Interviewer: The target is a toxin from Paracoccaceae.

Target sequence: MTKTIKWNAEKEKQLEEDTTRSHVSFPDCVIAIEEGRVLNNLAHPTRENQRILILNIEDYAYVVPYVLEEDGSWFLKTVFPSRKHTALYLTREKP

Starting nanobody, numbered sequentially along the chain: QVQLVESGGGSVQAGGSLRLSCAASGRTFSIDIMAWFRQAPGKERENVAVITWREGNTYYAESVKGRFTISRDNAKNTVYLQMNSLKPEDTAVYYCAALVINWDTEDPDDDKLYWGQGTQVTVSS

Modelled complex:
């Protein structure tokens, strides 16, 4: 059962054209969510409908700010990589 | 600014327990995530446990699941790590960390990750 996930088409195009943020797209985020690769999901301290997803995509943490809409859908605002979140969840002892 | 002070480290025999504390001070209202890390000699620092500050959701490294419990007391601005069934491989310096997210930016460098000074845990067989 798939959650309804939406985004702005102009933002999607901007992300596809932005080579400084790697190749991660909103559809990549959907795949990660459906595969259960969610490292964290937390709410804004005062804006009840504003949240951030932290996703594991190819062993790196990506931050996805989103709005939880009244009908239960998730409106994704953007996606970007985070070294600090990667350190929180994905740093491992080397053999 | 956020300052973190760990306490509760020490020496214990295998099978024993310790409880670590990390007291946060400064702009603690801005803390979004608290975590424990550890670093054994000659090894990279690794994540141990994470807790979301406001919702209390927890995450654990596989090596500590079922033995360690992270918790928080928001009124005291303190996070805890209860460590049970300790093993010699748990010997490390344990660090508390706090992440302050900048919710109004897309620049990941605007988030702030703060570290405590560390507390030594030694588990002898």
């Amino acid at each position: 059962m798939t959650k309804t996930i939406k985004w702005n088409a102009e933002k999607e195009k901007q992300l596809e054209e932005d080579t400084t943020r790697s190749h991660v797209s909103f559809p990549d985020c959907v795949i990660a969510i459906e595969e259960g690769r969610v490292l964290n999901n937390l709410a804004h301290p005062t804006r009840e409908n504003q949240r951030i997803l932290i996703l594991n995509i190819e062993d790196y943490a990506y931050v996805v700010p989103y709005v939880l809409e009244e009908d239960g859908s998730w409106f994704l605002k953007t996606v970007f990589p985070s070294r600090k979140h990667t350190a929180l969840y994905l740093t491992r002892e080397k053999p | 600014q956020v300052q973190l002070v760990e306490s509760g480290g020490g020496s214990v025999q295998a099978g024993g327990s310790l409880r670590l504390s990390c007291a946060a001070s400064g702009r603690t209202f801005s803390i979004d995530i608290m975590a424990w890390f550890r670093q054994a000699p000659g090894k990279e620092r690794e994540n141990v446990a994470v807790i979301t500050w406001r919702e209390g959701n927890t995450y654990y490294a596989e090596s500590v699941k079922g033995r360690f419990t992270i918790s928080r007391d928001n009124a005291k601005n303190t996070v805890y790590l209860q460590m049970n069934s300790l093993k010699p491989e748990d010997t490390a310096v344990y660090y508390c960390a706090a992440l302050v997210i900048n919710w109004d930016t897309e620049d990941p460098d605007d988030d702030k990750l703060y570290w405590g000074q560390g507390t030594q845990v030694t588990v002898s067989s």

Designer: All structures and binding effects here are computed rather than measured.

Interviewer: What does p.Arg54Thr + p.Asp111Asn do to the starting design, our first parent?

Designer: The pair is computed to be strongly unfavorable. In the binder's CDR2, Arg54 rests against target Pro45, whereas the shorter threonine only grazes target Asn40 and Leu42. In CDR3, Asn111 keeps the backbone hydrogen bond to target Lys84. The pose shifts, and binder Ile33 and Phe37 lose target Leu42 and Ala87, respectively. Neither change can be blamed alone.

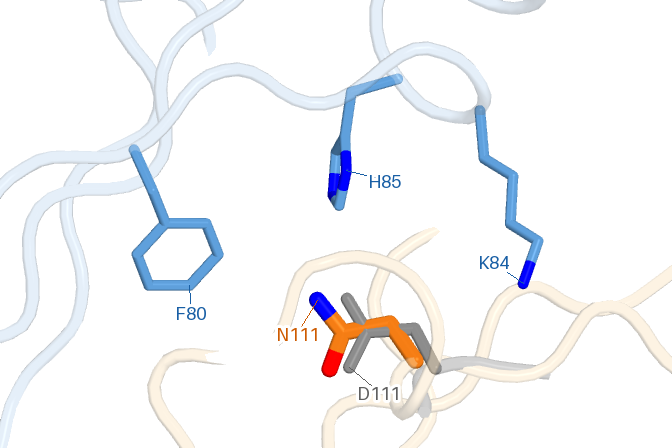
The p.Asp111Asn change near target Phe80, Lys84 and His85, with the old side chain gray, the new one orange and target residues blue. Each close-up shows one of several predicted models, with close polar atoms joined by dashes; only those that persist from model to model count as bonds in the text.

Interviewer: How about p.Asp32Gly + p.Tyr59Lys + p.Thr105Ser?

Designer: That is computed to be about neutral, so the parent stays. Binder positions 32 and 105 hardly meet the target either way. In CDR2, Lys59 keeps tyrosine's packing on target Leu39 and reaches Tyr89, but loses the hydrogen bond to Asn40. Gains and losses elsewhere may offset each other.

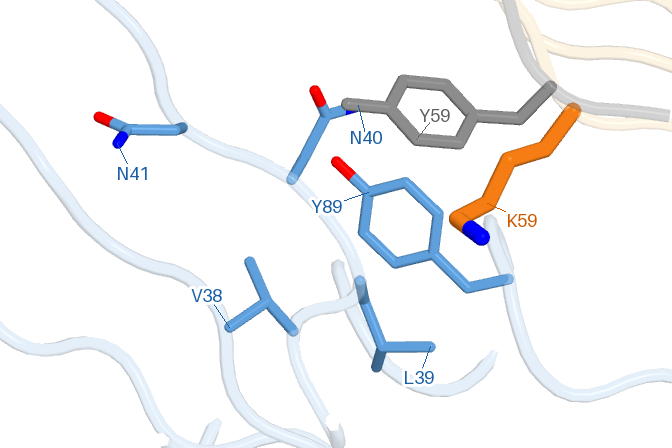
The p.Tyr59Lys change beside target Leu39, Asn40 and Tyr89.

Interviewer: And p.Asp109Glu alone?

Designer: It also comes out as neutral, and is not kept. The longer acid in CDR3 retains the backbone hydrogen bond to target Lys84 and adds a salt bridge with target Arg83. Surface salt bridges compete with water, which may be why this one earns nothing.

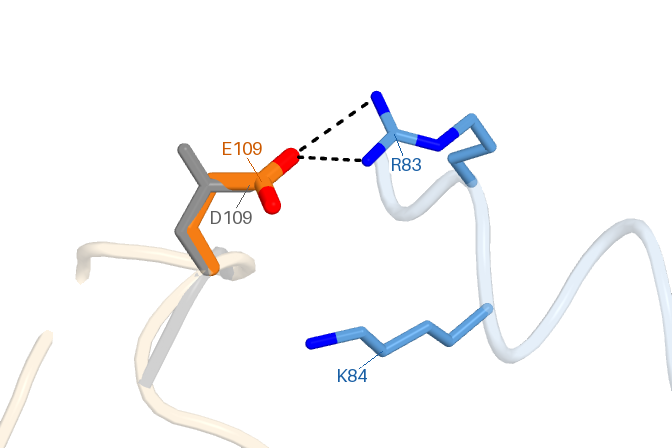
The p.Asp109Glu change with target Arg83 and Lys84.

Interviewer: What happens with p.Asp32Asn + p.Ile33Leu in CDR1?

Designer: Together they are computed to be unfavorable. Binder residue 32 still just brushes the target. Ile33 spans target Leu42 on a strand and Leu88 on a helix, while Leu33 here touches only Leu88. That lost hydrophobic contact could matter, though the changes are not separated.

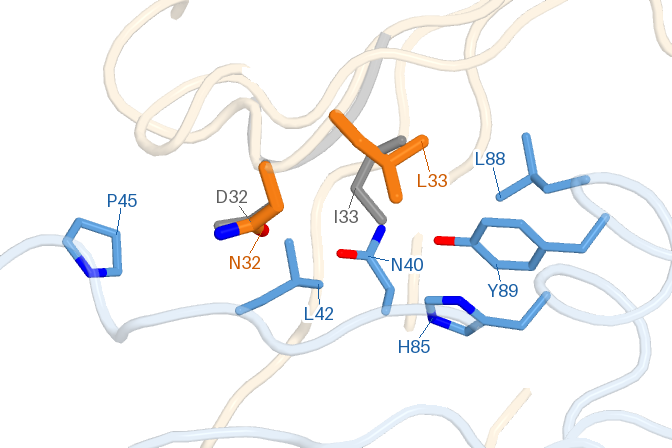
The p.Asp32Asn + p.Ile33Leu changes near target Leu42, Pro45 and Leu88.

Interviewer: What about p.Leu99Ile in CDR3?

Designer: The swap is computed to be unfavorable. Binder Leu99 lies against Lys84, His85 and Leu88 of the target helix, and isoleucine keeps only Leu88. It is equally large but branches closer to the backbone, so shape seems to count here.

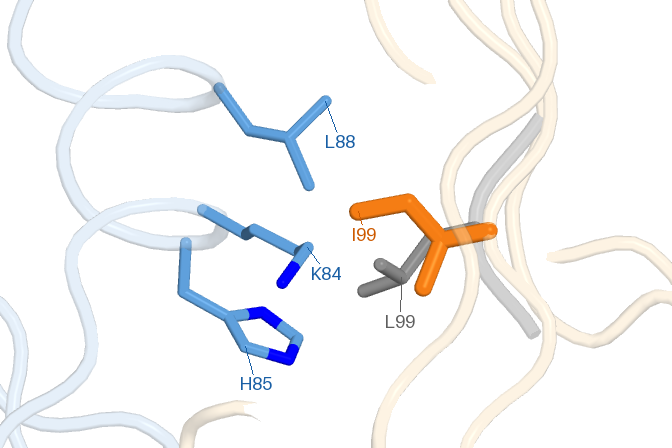
The p.Leu99Ile change facing target Lys84, His85 and Leu88.

Interviewer: How does p.Val50Arg + p.Arg54Tyr fare in CDR2?

Designer: The computed effect is unfavorable. Binder Arg50 keeps valine's packing on target Tyr89 and adds hydrogen bonds to the backbone of Leu88 and Tyr89. But binder Tyr54 only skims target Pro45, and the contacts of binder Ile33 with target Leu42 and binder Phe37 with target Ala87 disappear. The new polar bonds apparently cannot repay the lost packing.

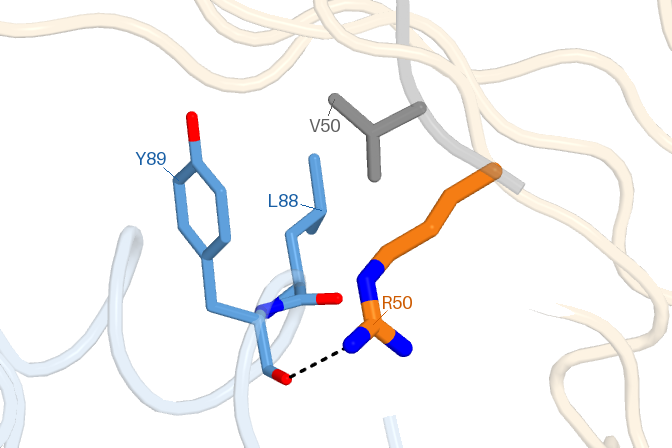
The p.Val50Arg change beside target Leu88 and Tyr89.

Interviewer: Suppose we combine p.Ile33Leu + p.Leu99Ile + p.Asp109Glu?

Designer: This combination is computed to be unfavorable. Binder Leu33 now holds target Leu42 rather than Leu88, and Glu109 keeps its backbone bond to target Lys84. Binder Ile99 again loses target His85. It is the likeliest culprit, since it is also unfavorable alone.

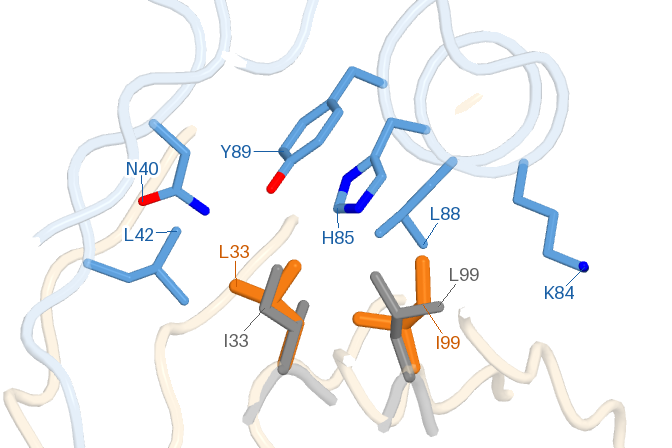
The p.Ile33Leu + p.Leu99Ile changes near target Leu42, His85 and Leu88.

Interviewer: What comes of p.Ile33Trp + p.Tyr59Lys + p.Glu106Met?

Designer: The set is computed to be strongly unfavorable, with no reliable binding pose. In the parent, CDR3's Glu106 forms salt bridges with target Lys11 and Arg21, which methionine cannot make. Tryptophan may also be too bulky for Ile33's place against target Leu42 and Leu88. Binder Lys59 is tolerated in an earlier combination, making it a weaker suspect.

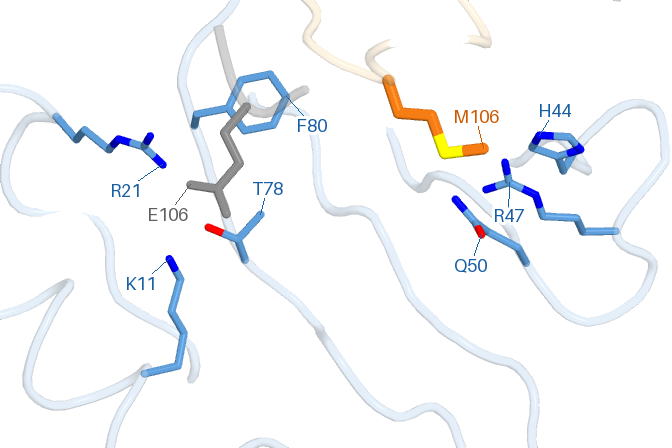
The p.Glu106Met change, with the variant laid onto the parent's pose, near target Lys11, Arg21, Thr78 and Phe80.

Interviewer: And p.Ile33Leu + p.Thr52Asp + p.Leu113Gln?

Designer: This round is computed to be favorable, and all three changes enter the new parent. Binder Leu33 keeps target Leu42 but gives up Leu88. In CDR2, Asp52 packs against that same Leu42, which threonine hardly reaches, and CDR3's Gln113 preserves leucine's contact with target Lys84. Target Leu88 also loses binder Leu99 but gains Val50. Closer packing around target Leu42 may help, though no single change can take the credit.

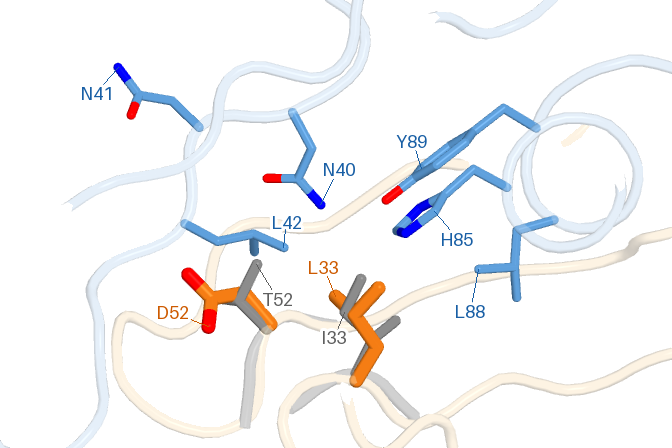
The p.Ile33Leu + p.Thr52Asp changes near target Asn40, Leu42 and Leu88.

Interviewer: What does p.Asp104Glu + p.Asp109Glu do in CDR3?

Designer: Lengthening both acids is computed to be favorable, and both are carried forward. Binder residue 104 loses its salt bridge with target Arg47 and has no stable contact left. Residue 109 only grazes target Lys84, before and after. Binder Pro108 gains a backbone hydrogen bond to that lysine, while Arg54 loses a bond to target Ala43. The loop may settle better, but the contacts do not clearly explain the gain.

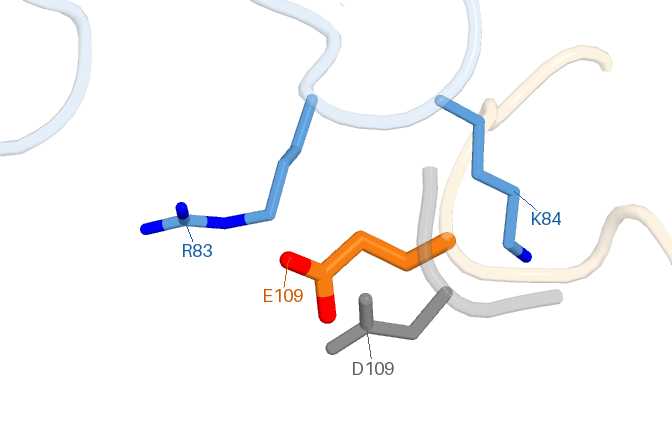
The p.Asp109Glu change near target Arg83 and Lys84.

Interviewer: What is the effect of p.Leu33Phe?

Designer: By itself it is computed to be strongly unfavorable. Binder Leu33 sits against target Leu42, and with phenylalanine no dependable pose emerges. A rigid aromatic ring probably does not fit there, consistent with the round containing tryptophan.

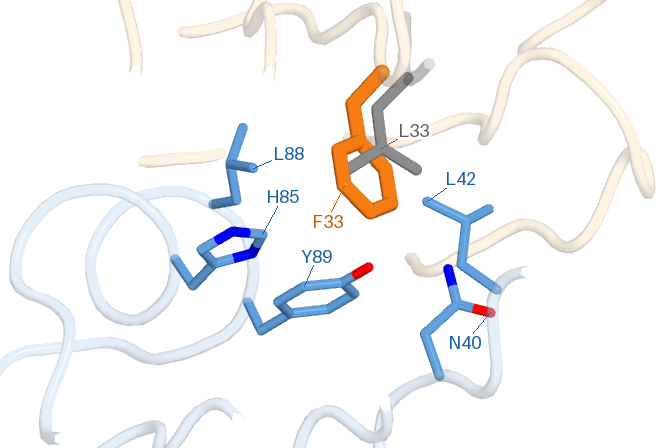
The p.Leu33Phe change near target Leu42, His85 and Leu88.

Interviewer: How about p.Asp32Gly + p.Glu109Gly?

Designer: These glycines are computed to be strongly unfavorable. Neither original binder residue does more than brush the target. Yet binder Pro108 loses its packing on target Ser82 and its backbone bond to Lys84, and framework Asn47 loses target Tyr89. Gly32 is tolerated in an earlier combination, so I suspect Gly109 loosens CDR3, though that is not isolated.

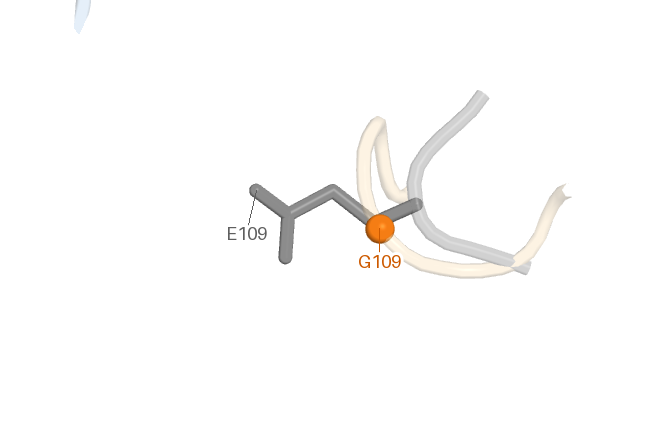
The p.Glu109Gly change, with no target residue close enough to draw.

Interviewer: And p.Asp52Lys?

Designer: The charge reversal is computed to be strongly unfavorable, leaving no trustworthy pose. Binder Asp52 fits against target Leu42. Threonine and aspartate, both short, are accommodated here, so lysine's length, its positive charge or both may be the trouble.

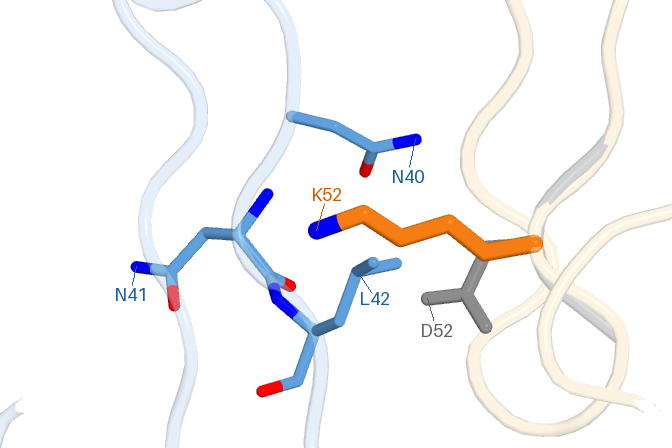
The p.Asp52Lys change, with the variant laid onto the parent's pose, near target Asn40, Asn41 and Leu42.

Interviewer: What follows from p.Leu33Ala + p.Leu99Val?

Designer: Shrinking both is computed to be strongly unfavorable, and again no pose is convincing. In the parent, these binder leucines cover target Leu42 and His85, respectively. Smaller side chains would probably leave gaps, and valine shares isoleucine's early branching, but their shares of the loss are unknown.

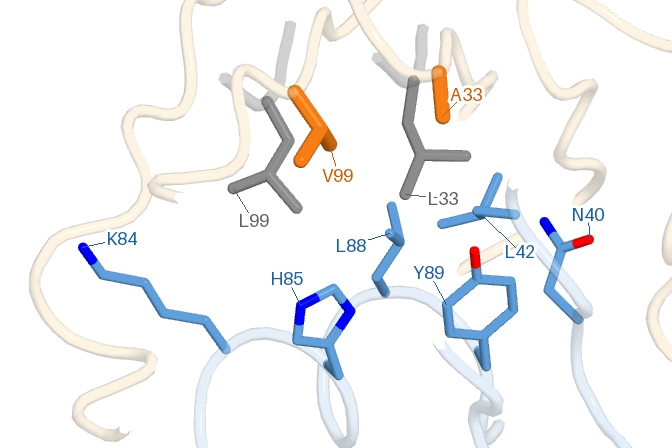
The p.Leu33Ala + p.Leu99Val changes near target Leu42, His85 and Leu88.

Interviewer: What about p.Trp53Met in CDR2?

Designer: It is computed to be favorable and joins the parent. Neither tryptophan nor methionine makes a lasting contact with the target, so the contacts offer no explanation. An indirect effect on the loop's shape is possible.

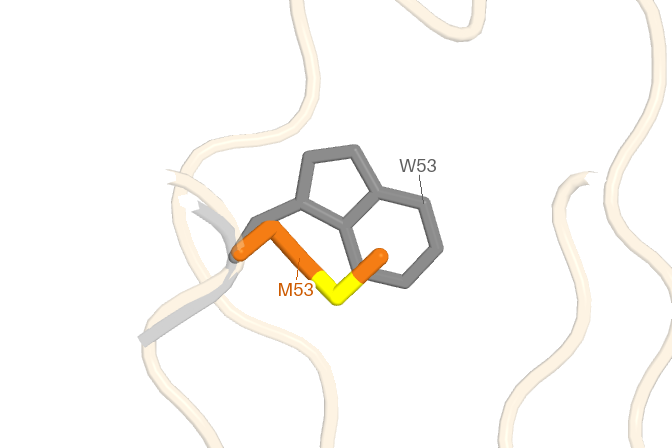
The p.Trp53Met change, with no target residue near enough to show.

Interviewer: And p.Asp107Trp + p.Asp111Asn + p.Gln113Glu in CDR3?

Designer: The computed result is unfavorable, so the parent stands. Binder Asp107 packs on target Phe80, but tryptophan finds no stable contact. Asn111 keeps the backbone bond to target Lys84, and Glu113 moves closer to that lysine. Meanwhile binder Trp103 and Glu106 lose their hydrogen bonds to target Gln50, although Glu106 picks up target Lys11 and Thr78. The loop seems to rearrange, with no one change clearly responsible.

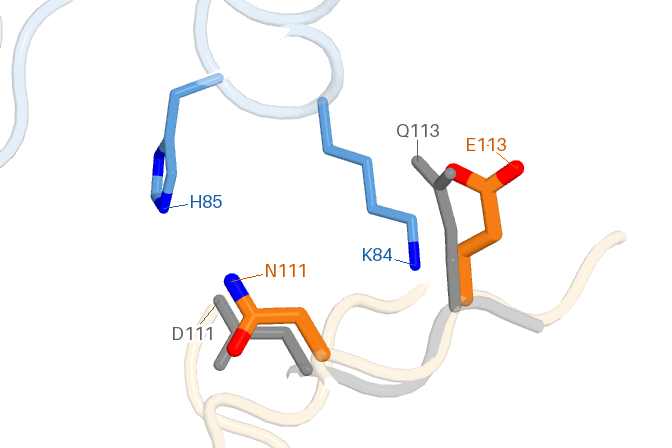
The p.Asp111Asn + p.Gln113Glu changes near target Lys84 and His85.

Interviewer: Which design is best overall?

Designer: The one carrying p.Ile33Leu + p.Thr52Asp + p.Trp53Met + p.Asp104Glu + p.Asp109Glu + p.Leu113Gln. It is computed to be far more favorable than the start, with a confidently predicted interface.

Its sequence: QVQLVESGGGSVQAGGSLRLSCAASGRTFSIDLMAWFRQAPGKERENVAVIDMREGNTYYAESVKGRFTISRDNAKNTVYLQMNSLKPEDTAVYYCAALVINWETEDPEDDKQYWGQGTQVTVSS

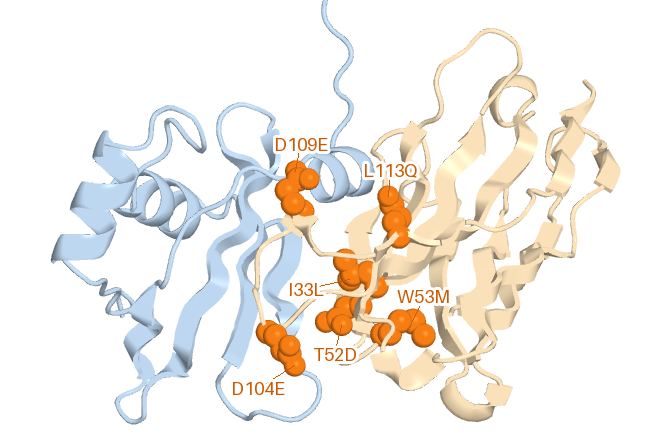
The whole final complex, with the target pale blue, the binder pale orange and side chains that differ from the start as orange spheres.

Interviewer: What does this target want from a binder?

Designer: The predictions favor close packing on its strands and neighboring helix. Target Leu42 suits a medium aliphatic side chain at binder position 33 and a short one, such as aspartate, at 52. Along the helix, binder Leu99 covers target His85, while Phe37, Asn47, Val50 and Tyr59 share target Ala87, Leu88 and Tyr89.

Binder Trp103 lies across target Leu42 through Pro45 and Gln50 through Ile52, and binder Glu55 pairs with target Arg51, though neither is varied here. The favored design also keeps binder Arg54 on target Pro45, an acid at 106 reaching target Gln50 and Lys77, and Asp107 and Pro108 against target Phe80. Binder Pro108 and Asp111 form backbone hydrogen bonds with target Lys84.

The predictions most directly disfavor phenylalanine at binder position 33, lysine at 52 and isoleucine at 99. Combined changes also caution against alanine at 33, glycine at 109, tryptophan at 107 and replacing Arg54. An added salt bridge or hydrogen bond is no assurance of better predicted binding, especially when packing is lost along the way.